The target is 50S ribosomal protein L18 from Flavobacteriales: MKGNNRNIRNMNIPRLSVFRSNKEIYVQIIDDINQITLISYSSIIEKKKNNKKMTKSEMSNIVGKKIAEKMLKLKIKKIFVDIKKYRYKGRIKILIEAIRKNGIKI

The starting binder is an antibody Fv: VH: QVQLQQSGAELVKPGASVKLSCKASGYTFTDFAMYWVKQRPGQGLEWIGEILLRYNKLNFNEKFKSKATLTVDKSSSTAYMQLSSLTSEDSAVYYCTRRGRDEYWGQGTLVTVSA VL: DIQMTQSPASLSVSVGETVTITCRASENIYNYLAWYQQKQGKSPQLLVYAASNLADGVPSRFSGSGSGTQYSLKINSLQSEDFGSYYCQHKSPGTLTFGGGTKLEIK

Predicted complex (target, then binder):
Amino acid sequence: MKGNNRNIRNMNIPRLSVFRSNKEIYVQIIDDINQITLISYSSIIEKKKNNKKMTKSEMSNIVGKKIAEKMLKLKIKKIFVDIKKYRYKGRIKILIEAIRKNGIKI
Amino acid sequence: QVQLQQSGAELVKPGASVKLSCKASGYTFTDFAMYWVKQRPGQGLEWIGEILLRYNKLNFNEKFKSKATLTVDKSSSTAYMQLSSLTSEDSAVYYCTRRGRDEYWGQGTLVTVSA
Amino acid sequence: DIQMTQSPASLSVSVGETVTITCRASENIYNYLAWYQQKQGKSPQLLVYAASNLADGVPSRFSGSGSGTQYSLKINSLQSEDFGSYYCQHKSPGTLTFGGGTKLEIK
Repeated sequence: MKGNNRNIRNMNIPRLSVFRSNKEIYVQIIDDINQITLISYSSIIEKKKNNKKMTKSEMSNIVGKKIAEKMLKLKIKKIFVDIKKYRYKGRIKILIEAIRKNGIKI
Repeated sequence: QVQLQQSGAELVKPGASVKLSCKASGYTFTDFAMYWVKQRPGQGLEWIGEILLRYNKLNFNEKFKSKATLTVDKSSSTAYMQLSSLTSEDSAVYYCTRRGRDEYWGQGTLVTVSA
Repeated sequence: DIQMTQSPASLSVSVGETVTITCRASENIYNYLAWYQQKQGKSPQLLVYAASNLADGVPSRFSGSGSGTQYSLKINSLQSEDFGSYYCQHKSPGTLTFGGGTKLEIK
């Protein structure tokens, strides 16, 4: 639950935290002031609900869509993206763009 | 400094309801989640539920979903928990707790359910 | 839904000893684990947040460690004021669960 203070940011805006492995992608929406994970979603959870075979890119897009829908239900319309050591490309880019496409200001 | 002041001890009869209060001071009340904990005599801690004030969201331990009602009064910076249909199993100390990197706990309210 | 198994349930130890208390989660909790100390008749106090970070004012003889499903609280060179009960807690989205507690008693 370590807050991300690599930059001086507005802590009132929830933080999107991404974890990626070779097989899976995980996202969390974190309130750093409260030390709360508000919402999470992952490719593992999506696979349990949907047995349709997908590429990793397709899965990243769906995870992004699903986390955005969950954010909107909590009236979260703006986030800070924490991609840690990952580069903004590939599955990370697909995820973030899916979130933006589905109504979240980044 | 942050303080959570809880209401005084309650002696109540089985089947009744009780409403416990937790008055907050020393911080912006609506910026932080408040959660409630039950502790029976000589027993461990049980999380009851929480209000995420910034998001107008309630989360409950399923065990307590029909037992406890969580509300707030923002103008007085006070959180409330109502316990309904009391039984002897509800006899406990109840704490309110403000979340954050620094967690603050109220002093506890003893509820005794006795015929 | 996440089960927390805390062990041991009680310990009888002497001042100056080193103790370790463990907490096992039924699934990965991603280091969202806190440790609390409760002295008799008092409210719990936060010791450790996010598995390994000491809360303000907590003596350095306390340390937290672990990842995944396995977490530990270590108390080096136990002091007389350290006796009481200790609880772990996970803080997953929408739910919080305490471990069963560990009562630390004077031998």

The site centres on target residues Asp31 to Ile39, where a loop bearing Ile33 and Asn34 leads into a strand, with target Tyr26 and Gln28 nearby. Initially, the heavy chain hydrogen-bonds to target Asn34 through its backbone and to target Asp31 through side chains, while the light chain meets target Tyr26, Gln28 and Thr37. Binder residues are labelled heavy or light and numbered sequentially along each chain. All structures and binding effects are computed, not measured.

## Mutant 1

Heavy phenylalanine 32 to tyrosine, heavy glycine 100 to threonine and light tyrosine 30 to leucine together make predicted binding much weaker than in the starting design. The original residues contact target Ile33, Asn34 and Tyr26, respectively. The mutant cannot be placed reliably, and no single replacement can be blamed.

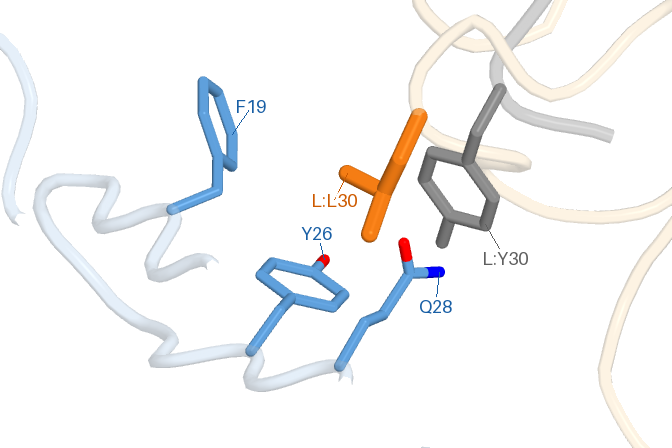
Light tyrosine 30 to leucine is shown near target Phe19, Tyr26 and Gln28, with the old side chain gray, the new one orange and target residues blue. Here and below, any dashes link polar atoms that lie close in one sampled model; the text follows the consensus of the predictions, so the two can differ.

## Mutant 2

Heavy arginine 54 to isoleucine is predicted to be severely damaging. The arginine forms a salt bridge with target Asp31 and hydrogen-bonds to the backbone of target Asn12. No dependable structure emerges, but a hydrocarbon side chain plausibly suits this polar patch poorly.

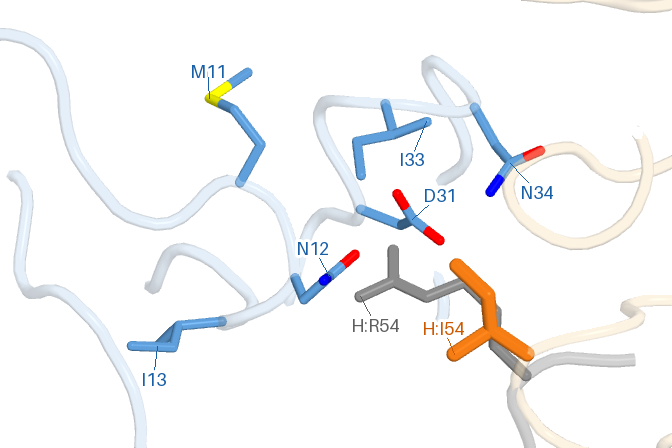
Heavy arginine 54 to isoleucine is shown beside target Asn12, Asp31 and Asn34.

## Mutant 3

Predicted affinity is far lower with heavy arginine 54 to glutamate, light tyrosine 30 to serine and light tyrosine 32 to isoleucine. Glutamate may repel target Asp31, and the rings that lie against target Tyr26, Gln28 and Ile30 are removed. The binding mode is uncertain, so both explanations are tentative.

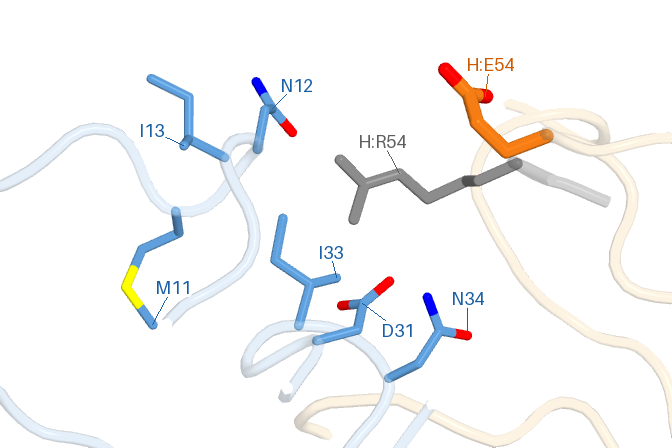
Heavy arginine 54 to glutamate is overlaid on the earlier pose, near target Asn12 and Asp31.

## Mutant 4

With heavy phenylalanine 32 to tyrosine, light isoleucine 29 to valine and light tyrosine 32 to asparagine, the Fv is predicted to bind much more tightly. It becomes the incumbent, the best design so far and the basis for further replacements.

Light Asn32 gives up the ring's packing but keeps a hydrogen bond to target Gln28 and adds one to target Thr37, suggesting that a compact amide suits this polar pair. Heavy residue 32 still rests on target Ile33, and light residue 29 has no persistent contact in either form. Elsewhere, light Tyr49 gains target Gln35, while heavy Tyr55 and Lys57 lose target Ile76 and Leu74, respectively. The improvement cannot be assigned to one replacement.

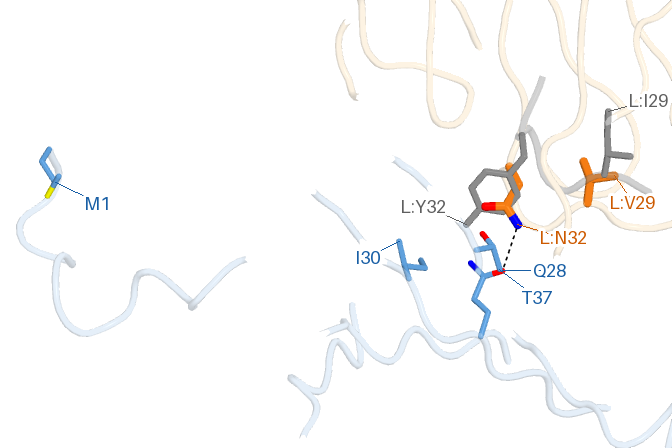
Light tyrosine 32 to asparagine and light isoleucine 29 to valine appear with target Gln28, Ile30 and Thr37.

## Mutant 5

Heavy leucine 52 to glycine is predicted to destabilize the complex greatly. In the incumbent, the leucine lies against target Ile36. Glycine removes this hydrophobic side chain and may loosen the loop, although the mutant yields no trustworthy structure.

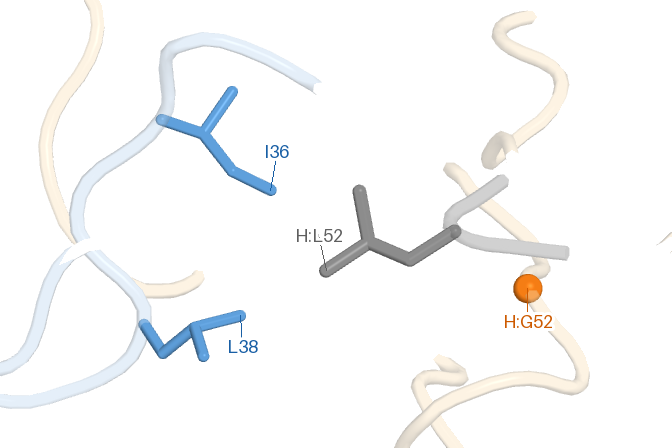
Heavy leucine 52 to glycine is shown with target Ile36 and Leu38.

## Mutant 6

Light lysine 91 to arginine is predicted to be advantageous and is carried forward. Both side chains only graze target Gln35 and Thr37, so direct contacts do not explain the gain. The effect may be indirect: heavy Tyr55 regains target Ile76, and light Asn32 now packs against target Thr37.

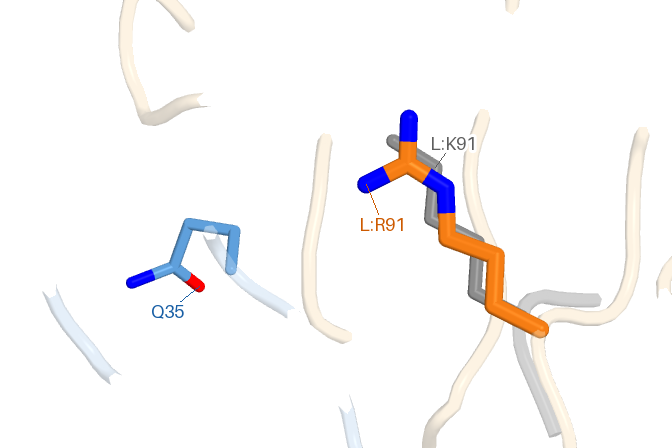
Light lysine 91 to arginine is shown near target Gln35.

## Mutant 7

Light proline 93 to tryptophan gives much weaker predicted binding. Proline sits against target Thr37 and Ile39, whereas tryptophan contacts target Leu38 and makes a backbone hydrogen bond with target Thr37. Its bulk may shift the interface, since the backbone bond from heavy Gly100 to target Asn34 disappears, along with both contacts gained in mutant 6.

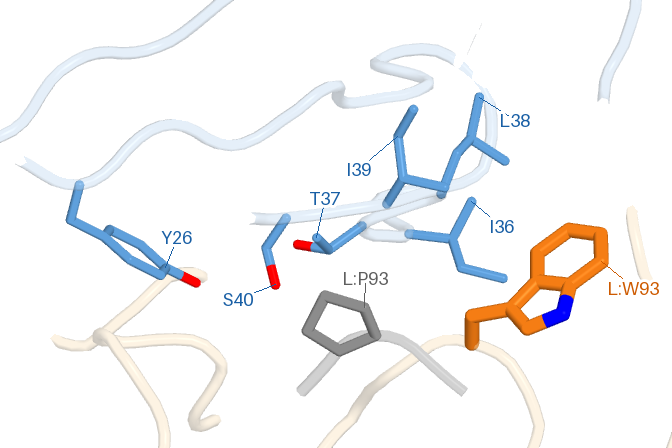
Light proline 93 to tryptophan appears beside target Thr37, Leu38 and Ile39.

## Mutant 8

After heavy arginine 99 to methionine, predicted affinity is far lower. Arginine hydrogen-bonds to the backbone of target Gln35 and leans on target Ile36. Methionine, whose side chain cannot donate that bond, merely brushes target Asn34. Heavy Arg101 gains a backbone bond to target Gln35, but heavy Gly100 loses its bond to target Asn34 and light Asn32 loses target Thr37.

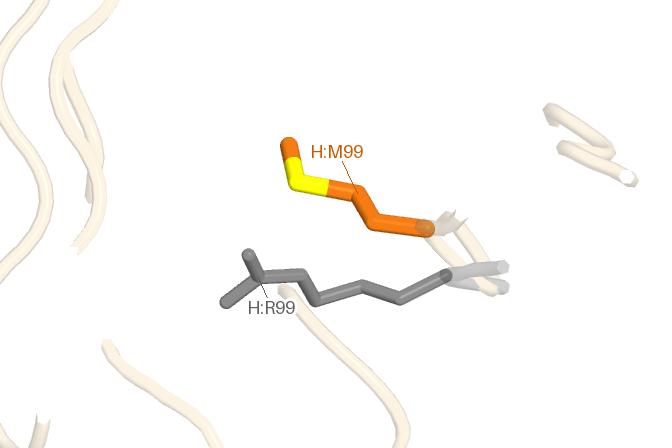
Heavy arginine 99 to methionine is shown with the old binder laid onto the new pose and no target residue close enough to draw.

## Mutant 9

Heavy arginine 101 to phenylalanine is predicted to be strongly damaging. The ring keeps the contact with target Gln35 and adds target Met11, while light Arg91 reaches target Ile36. These additions apparently fail to offset the loss of the heavy Gly100 bond to target Asn34 and of light Asn32 packing against target Thr37.

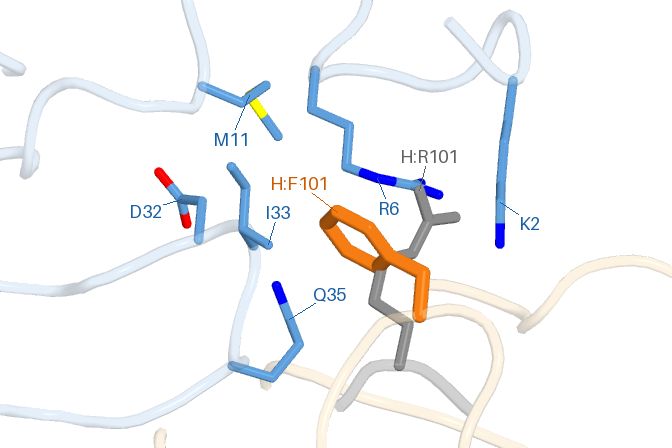
Heavy arginine 101 to phenylalanine is shown with target Met11, Ile33 and Gln35.

## Mutant 10

Combining heavy aspartate 31 to isoleucine, heavy leucine 58 to isoleucine and light asparagine 32 to tyrosine gives an Fv predicted to bind more weakly. Heavy Ile31 keeps the backbone bond to target Asn34 and adds packing against target Ile33, while heavy residue 58 still lacks a stable contact. Light Tyr32 rests on target Gln28 without either of asparagine's hydrogen bonds, and light Tyr49 loses target Gln35. These losses may outweigh the added packing.

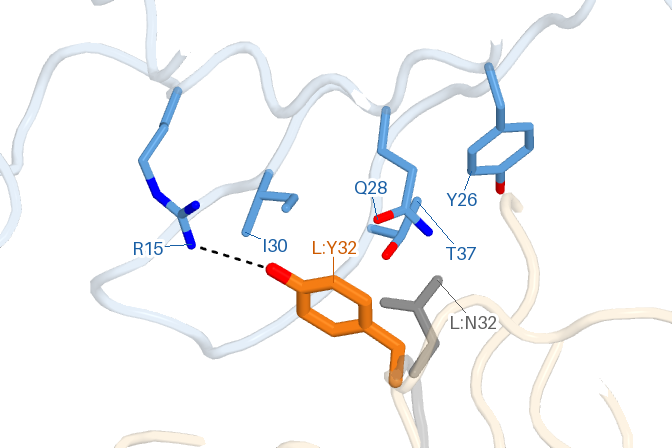
Light asparagine 32 to tyrosine appears with target Gln28, Ile30 and Thr37.

## Mutant 11

Heavy leucine 52 to lysine, light tyrosine 30 to serine and light asparagine 32 to serine are together predicted to destabilize the complex markedly. Heavy Lys52 still meets target Ile36, and light Ser32 keeps both hydrogen bonds, though not the packing against target Thr37. Light Ser30 loses the ring's contacts with target Phe19 and Tyr26. Reduced packing and a charge beside a hydrophobic residue could both contribute.

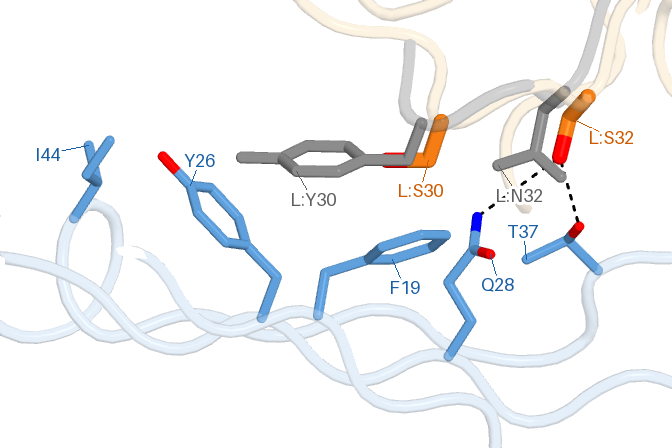
Light asparagine 32 to serine and light tyrosine 30 to serine are shown with target Phe19, Tyr26, Gln28 and Thr37.

## Mutant 12

Predicted binding is much weaker with heavy tyrosine 32 to phenylalanine, light asparagine 32 to phenylalanine and light serine 92 to aspartate. Heavy Phe32 still touches target Ile33, and light residue 92 has no lasting contact before or after. Light Phe32 lies against target Gln28, but its ring cannot replace asparagine's hydrogen bonds, a plausible cost. Heavy Arg99, heavy Gly100 and light Tyr30 also lose contacts.

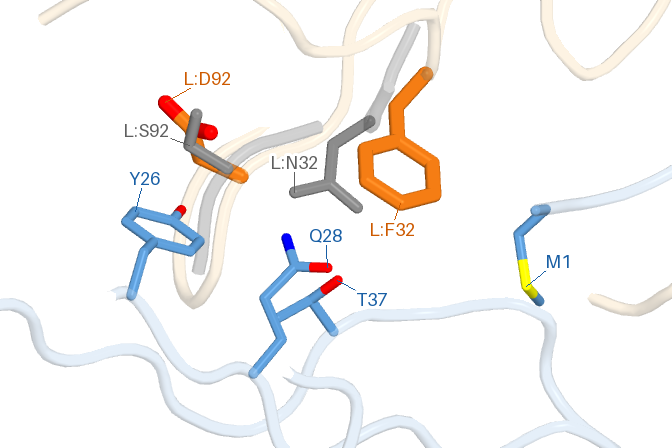
Light asparagine 32 to phenylalanine and light serine 92 to aspartate appear near target Tyr26, Gln28 and Thr37.

## Mutant 13

Heavy tyrosine 32 to phenylalanine, heavy arginine 99 to glutamine and light proline 93 to alanine leave predicted affinity far lower. Their contacts with target Ile33, Ile36 and Ile39 persist. However, heavy Gln99 lacks the bond to the target Gln35 backbone, and light Ala93 and Asn32 both lose target Thr37, suggesting a looser hold on the strand.

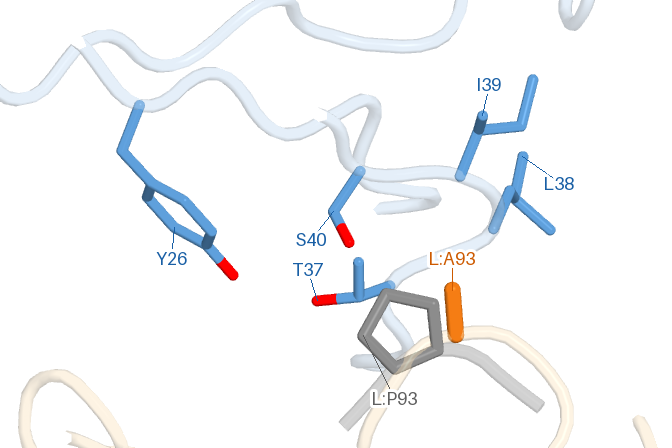
Light proline 93 to alanine is shown beside target Thr37, Leu38 and Ile39.

## Mutant 14

Heavy arginine 54 to glutamine is predicted to stabilize the complex and joins the incumbent. The salt bridge to target Asp31 and the bonds to target Asn12 give way to a hydrogen bond with target Asn34. Taken with the isoleucine and glutamate mutants, this suggests that the position favors a hydrogen-bond donor without needing a positive charge.

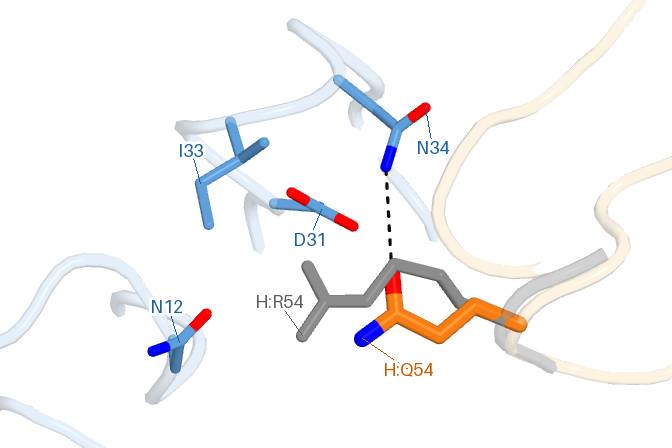
Heavy arginine 54 to glutamine appears with target Asn12, Asp31 and Asn34.

## Mutant 15

Heavy tyrosine 55 to proline, heavy glycine 100 to leucine and light asparagine 32 to serine are jointly predicted to be very damaging. Heavy Tyr55 hydrogen-bonds to target Asp31 and covers target Leu38 and Ile76, roles proline is unlikely to fill. Leucine may crowd the backbone bond to target Asn34, and serine may pack less against target Thr37. No reliable structure tests these ideas.

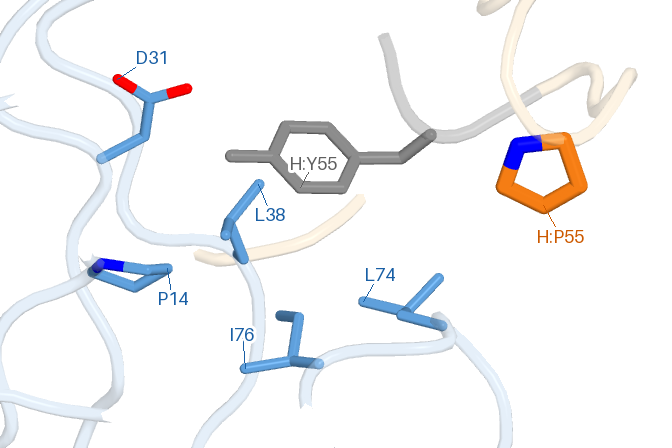
Heavy tyrosine 55 to proline is overlaid on the earlier pose, near target Asp31, Leu38 and Ile76.

## Mutant 16

With heavy tyrosine 55 to phenylalanine, heavy glycine 100 to asparagine and light asparagine 31 to leucine, the Fv is predicted to bind far more weakly. Phenylalanine lacks the hydroxyl that bonds to target Asp31, and heavy residue 100 again acquires a side chain close to the target backbone. Light Asn31 only skims target Phe19 in the incumbent. The mutant's placement is uncertain and the cause unresolved.

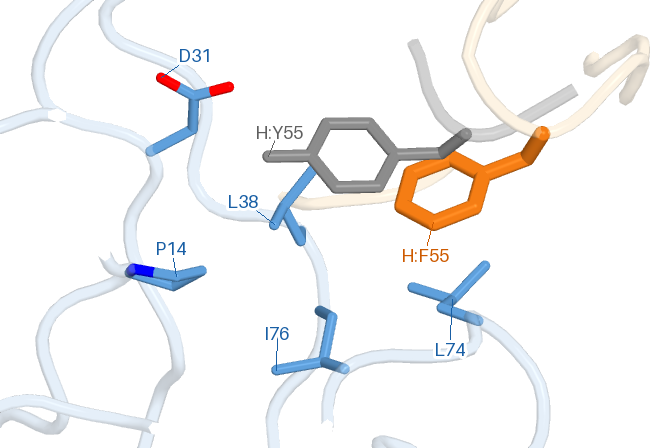
Heavy tyrosine 55 to phenylalanine is laid onto the earlier pose beside target Asp31, Leu38 and Ile76.

## Final design and target preferences

The best design overall is mutant 14: VH: QVQLQQSGAELVKPGASVKLSCKASGYTFTDYAMYWVKQRPGQGLEWIGEILLQYNKLNFNEKFKSKATLTVDKSSSTAYMQLSSLTSEDSAVYYCTRRGRDEYWGQGTLVTVSA VL: DIQMTQSPASLSVSVGETVTITCRASENVYNNLAWYQQKQGKSPQLLVYAASNLADGVPSRFSGSGSGTQYSLKINSLQSEDFGSYYCQHRSPGTLTFGGGTKLEIK

It carries heavy Tyr32 and Gln54 with light Val29, Asn32 and Arg91. Its interface is modelled with confidence, and its predicted binding is much stronger than that of the starting Fv.

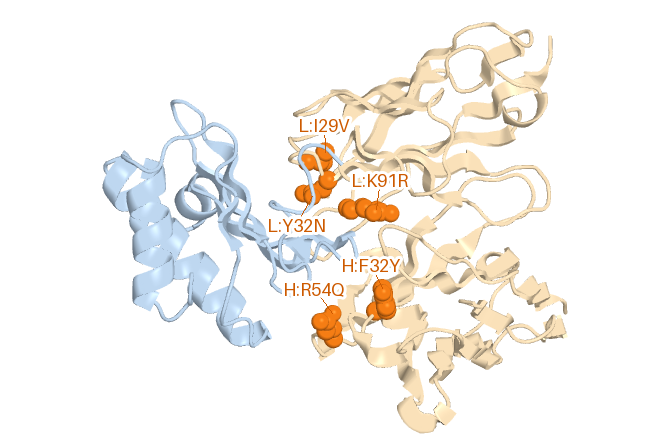
The final complex shows the target in pale blue and the binder in pale orange, with side chains that differ from the start as orange spheres.

The predictions favor surrounding target Asn34 with hydrogen bonds from the backbones of heavy residues 31, 33 and 100 and from a neutral amide at heavy 54. Along the adjoining strand, they favor heavy Arg99 bonding to the target Gln35 backbone, heavy Arg101 against that same residue, hydrophobic heavy Leu52 on target Ile36, and compact light Pro93 on target Thr37 and Ile39. A small amide at light 32 appears suited to bridging target Gln28 and Thr37, and arginine is preferred to lysine at light 91. Tyrosines at heavy 32, heavy 55 and light 30 cover the flanking hydrophobic and aromatic patches.

Single replacements argue against glycine at heavy 52, isoleucine at heavy 54, methionine at heavy 99, phenylalanine at heavy 101 and tryptophan at light 93. Less certainly, because the evidence comes from combined replacements, the predictions disfavor adding a side chain at heavy 100, placing a ring at light 32, or removing tyrosine from heavy 55 or light 30.